Fitting a two-helix minibinder to a Mycena DUF5648 protein

A protein surface that mixes greasy side chains with charged and polar ones poses an awkward problem, because a binder has to cover the former without stripping water from the latter for nothing in return. The target here, a DUF5648 domain-containing protein from Mycena, offered such a surface across strands, loops and a helix. Every structure and binding verdict below came from prediction, and none from experiment.

The target sequence: MRSCLFIFATLFLASSTTNARPAWTETGHVKCPTPSSSVPFSRLFNNNIEDYLLTINAVDQSHAMKRGYEFDGVVARVFRTKQLSTVPLYHVLVGKAQASFYTTRKHERDVALRGDARNNVDLGVAAHVFPKRLCGGTPLYRLLNRATGEYFYTMDEGERNFAVSDQGYDTPEIAGFVLKQ

The 66-residue starting binder: NKKLRRILRKYRKAAKAMKDYEAEAARAKKRGDEKEAREYMELVAFLQFMLRKYRKEYRKLVREEQ

The binder's first helix lay along the target's P40, F71 and V74, which were flanked by the charges of E70, D72 and R77. Its second helix met the target's helix around A58 to K66. At each step, a script made substitutions in the binder, and the variant was compared with the incumbent, the leading design at that point.

Step 1 combined Y40W and M41E. Y40 had rested on the target's A58 and hydrogen-bonded to R80, while M41 had no lasting partner. Computed binding went up, and the variant became the incumbent. W40 kept A58 but gave up the hydrogen bond, and E41 stayed clear of the target. A broader ring may have covered the alanine better, though the substitutions were not tested separately.

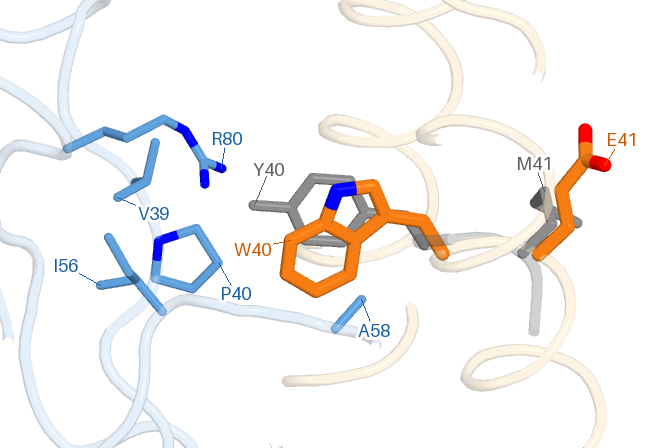
Y40W and M41E near the target's P40, A58 and R80, with old side chains gray, new ones orange and target residues blue. These views use one predicted model apiece and draw its polar contacts as dashes; the description keeps to bonds found in a majority of the models.

Step 2 tried K13E. The lysine sat close to the target's like-charged R43, but formed a salt bridge with D72 and a hydrogen bond to its backbone. The variant was far less likely to bind, by the model, and was dropped. It could not be placed reliably on the target. Any attraction to R43 was probably outweighed by setting one carboxylate against another at D72.

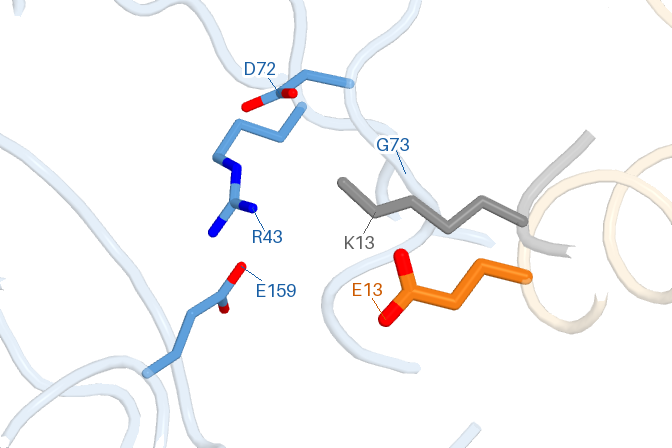
K13E with the target's R43, D72, G73 and E159.

In step 3, E24W replaced a first-helix glutamate that touched the target's V39 and P40 and paired with R77. This was expected to reduce affinity sharply, so E24 stayed. No trustworthy complex emerged. Tryptophan cannot supply the salt bridge, and its bulk may have crowded the site.

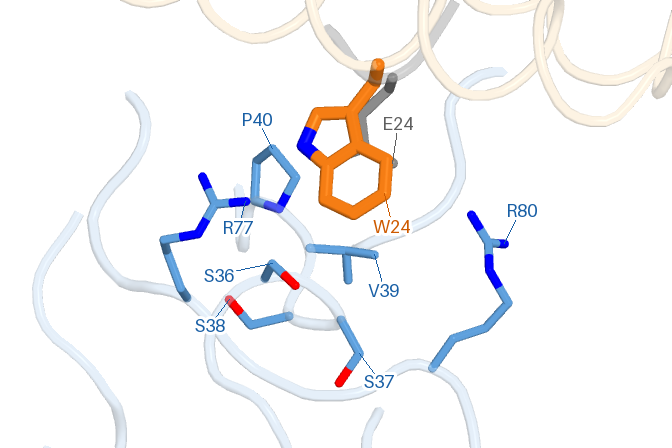
E24W beside the target's V39, P40, R77 and R80.

Step 4 removed a single hydroxyl with Y21F. The tyrosine had contacted the target's P40, Q61 and V74, with hydrogen bonds to S42 and Q61. Computed binding rose by a large margin, making this the new incumbent. F21 nestled against P40, F71 and V74, and the binder's K10 regained a salt bridge with the target's E70. The patch appeared to prefer a wholly nonpolar ring, perhaps because the hydrogen bonds had not repaid the cost of taking the hydroxyl out of water.

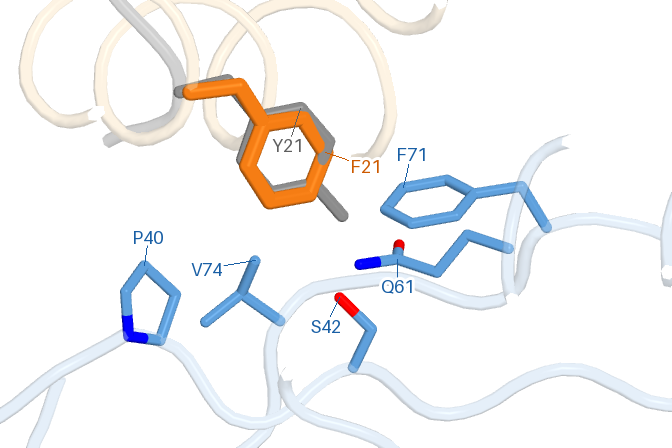
Y21F among the target's P40, S42, Q61, F71 and V74.

Step 5 brought K13R, E24T, F46V and L47M together. K13 and E24 had paired with the target's D72 and R77, while on the second helix F46 had leaned on M65 and K66, and L47 on F71. The set was expected to hurt and was not kept. R13 held D72 and reached E159, and M47 added M65, but T24 lacked the R77 salt bridge and V46 no longer reached K66. Those losses may have outweighed the gains.

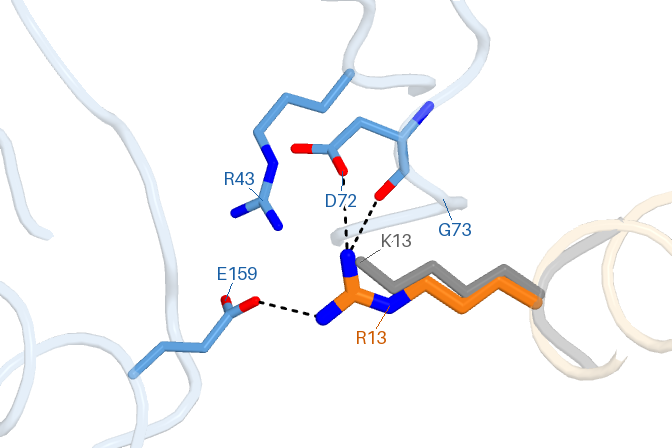
K13R with the target's R43, D72, G73 and E159.

Step 6 paired F21Y with R27Q. F21 had occupied the target's nonpolar patch, and R27 had sat near the like charge of R77. By the model, this variant was less likely to bind, and the incumbent stood. Y21 recovered its hydrogen bonds to S42 and Q61, Q27 made no regular contact, and the binder's K10 and E24 lost their salt bridges. Given step 4, the returning hydroxyl was the likelier cause.

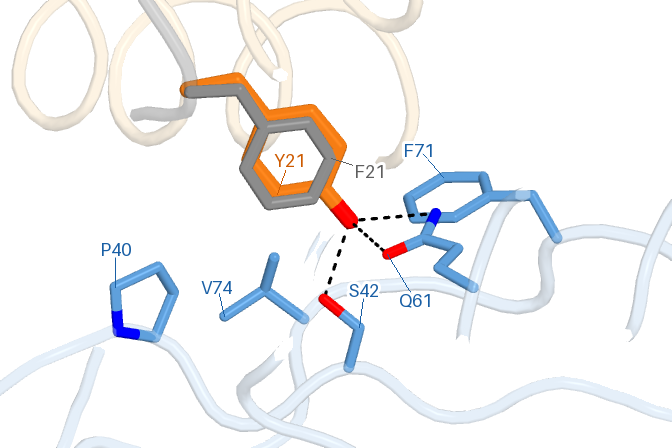
F21Y among the target's P40, S42, Q61, F71 and V74.

The substitutions in step 7 were K13H, K16Q, D20Y and F46W. K13 had paired with the target's D72, K16 had touched Q181, D20 had contacted P40 and hydrogen-bonded to Q181, and F46 had covered M65 and K66. Computed binding went down, and all four were discarded. H13 stayed against D72 without a salt bridge, Q16 lost contact, Y20 lay against V74 and Q181 without the hydrogen bond, and W46 kept the same neighbors. Weaker polar anchoring of the first helix was a plausible explanation.

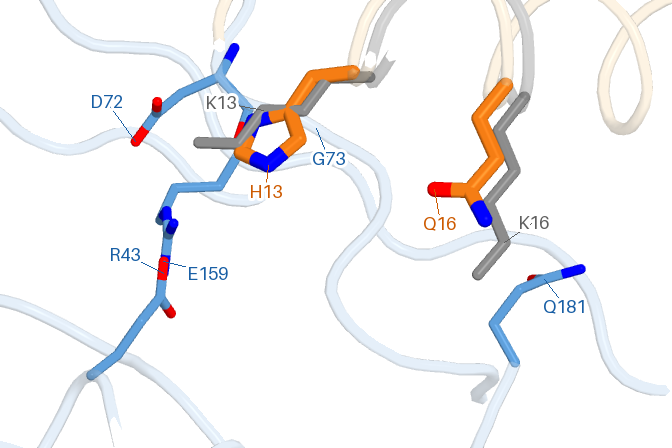
K13H and K16Q with the target's R43, D72, E159 and Q181.

Step 8 introduced R6K and A14P. R6 had no consistent target contact, and A14 only grazed the target's F71. The pair was expected to hurt badly and was set aside. K6 remained unengaged and P14 actually made fuller contact with F71, so contacts did not explain the drop. Proline lacks the backbone hydrogen that a helix needs, and it probably disturbed the first helix.

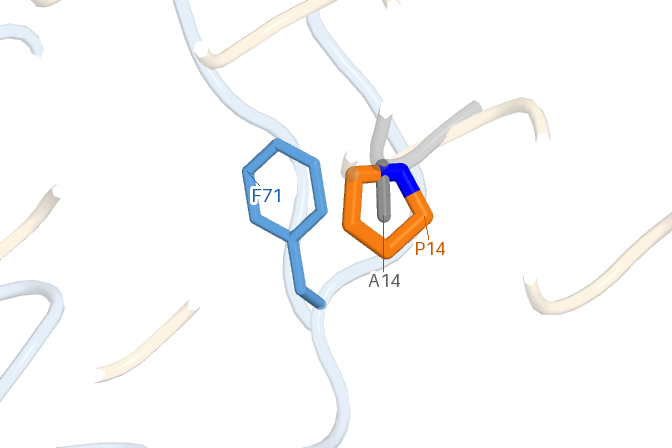
A14P next to the target's F71.

Step 9 made K16A, R27N, E39M and L43K. K16 had touched the target's Q181, R27 had neighbored R77, E39 had rested on V59, and L43 had fitted against A58 and Q61. Predicted affinity fell steeply, leaving the incumbent in place. The model found no convincing binding mode. Forcing a charge into the leucine's place was one likely problem, though the other substitutions could have contributed.

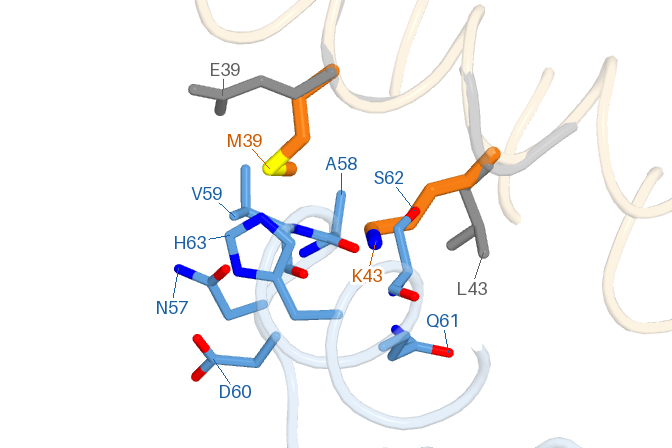
L43K and E39M, overlaid on the earlier design's pose, near the target's A58, V59, Q61 and S62.

Step 10 combined K13E, A14I, F21L and E36R. K13 and E36 had formed salt bridges with the target's D72 and R80, A14 had brushed F71, and F21 had contacted P40, F71 and V74. The model judged binding much less likely, and nothing was retained. The binder's position was again uncertain. K13E had been this damaging alone, so the result said little about the other three.

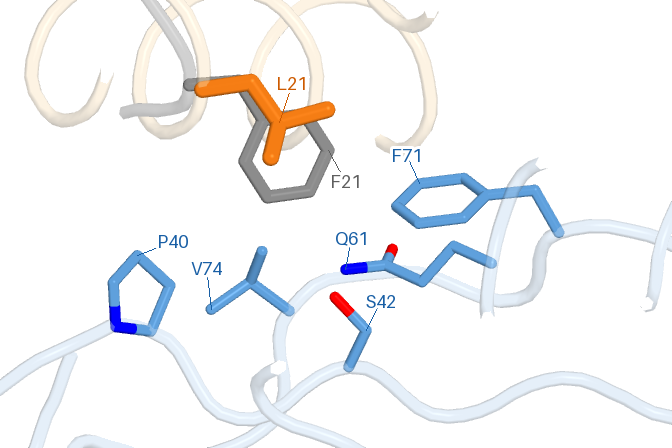
F21L, overlaid on the earlier design's pose, among the target's P40, F71 and V74.

In step 11 came F21I, E36D, E42Q and L43Q. F21 had covered the target's nonpolar patch, E36 and E42 had paired with R80 and K66, and L43 had touched A58 and Q61. Computed binding dropped a long way, and the variant was rejected. With no dependable complex to inspect, one could only suspect that losing the ring and making the leucine polar had weakened both helices' hold.

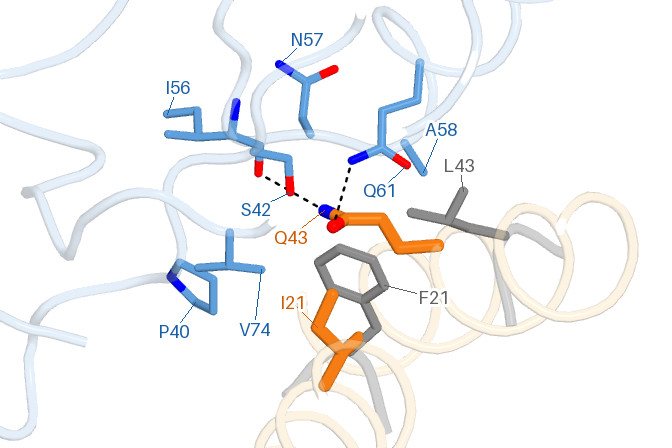
L43Q and F21I near the target's P40, A58, Q61 and V74.

Step 12 tested F46R alone, at the ring that lay against the target's M65 and K66. Computed binding was about unchanged, and the incumbent was kept. R46 touched both residues and added S62, although its charge sat near that of K66. Its long carbon stem probably stood in for the ring, with the extra contact perhaps offsetting the repulsion.

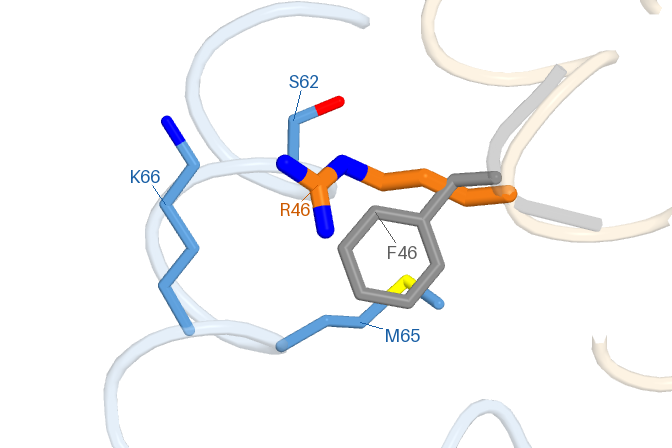
F46R against the target's S62, M65 and K66.

Step 13 joined R12E, A14T and A17G to F46R. R12 had no regular partner, A14 had skimmed the target's F71, A17 had sat firmly against it, and F46 had met M65 and K66. Together they were expected to enhance affinity, and the variant took over as incumbent. T14 pressed on F71, G17 only lightly touched F71, V74 and Q181, and E12 stayed off the target. R46 behaved as before, and the binder's Y54 gained a hydrogen bond to the target's E70. Since F46R alone had been neutral, the gain presumably involved the other substitutions, perhaps by reseating the first helix around F71.

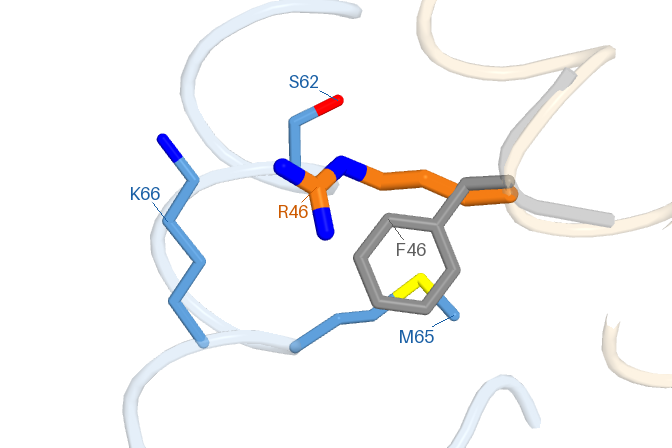
F46R, as modelled in step 13, with the target's S62, M65 and K66.

Step 14 tried W40F, where the tryptophan lay over the target's A58. This was expected to reduce affinity, so W40 remained. F40 still touched A58, but the binder's K13 and K16 slipped away from the target's G73 and Q181. In keeping with step 1, the larger ring may have seated the binder better than a single ring could.

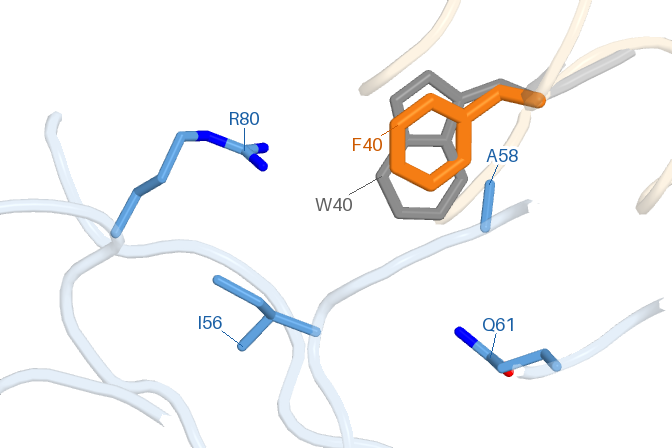
W40F near the target's I56, A58, Q61 and R80.

Step 15 made E39Q, at a glutamate resting on the target's V59. The variant was about as likely to bind, by the model, and was not adopted. Q39 kept the same contact, suggesting that the charge mattered little there.

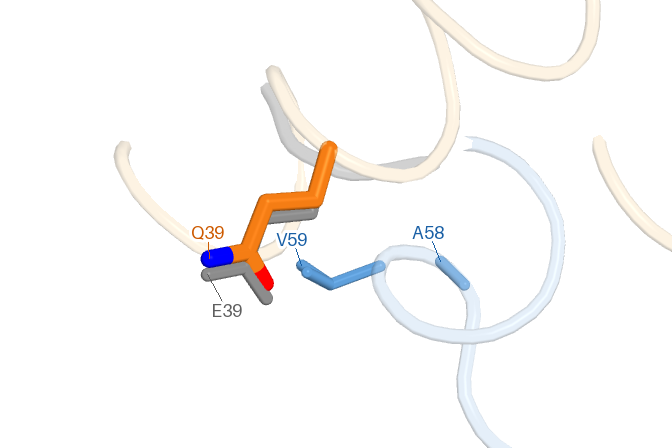
E39Q beside the target's A58 and V59.

The best design overall was the one from step 13, carrying R12E, A14T, A17G, Y21F, Y40W, M41E and F46R. Its interface was confidently modelled, and it was predicted to be far more likely to bind than the starting design.

Its sequence: NKKLRRILRKYEKTAKGMKDFEAEAARAKKRGDEKEAREWEELVARLQFMLRKYRKEYRKLVREEQ

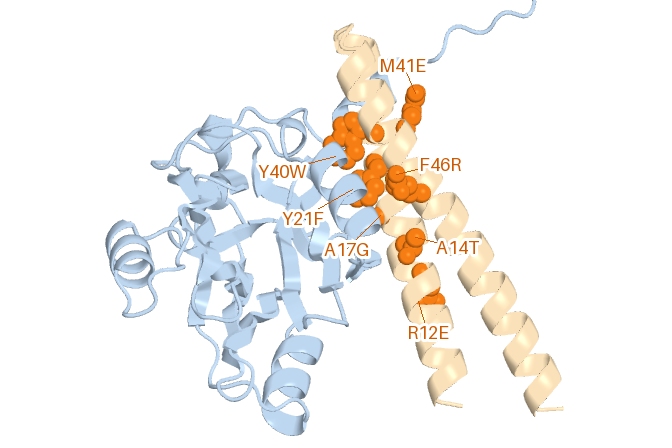
The final complex, with the target pale blue, the binder pale orange and side chains that differ from the start as orange spheres.

For this target, the predictions favored a nonpolar center held by matched charges. The clearest preferences were phenylalanine over tyrosine at binder position 21, against the target's P40, F71 and V74, and tryptophan over phenylalanine at 40, against A58. Lysine at 13 suited the target's D72, and glutamate at 24 suited R77. Leucines at 43 and 47, and the combination of T14 and G17 near the target's F71, belonged to the favored design but were never tested singly. Binder position 46 accepted phenylalanine or arginine, and 39 glutamate or glutamine. The predictions argued against an acid at 13 and a bulky ring at 24 and, less directly, against proline in the first helix or a polar side chain at 43.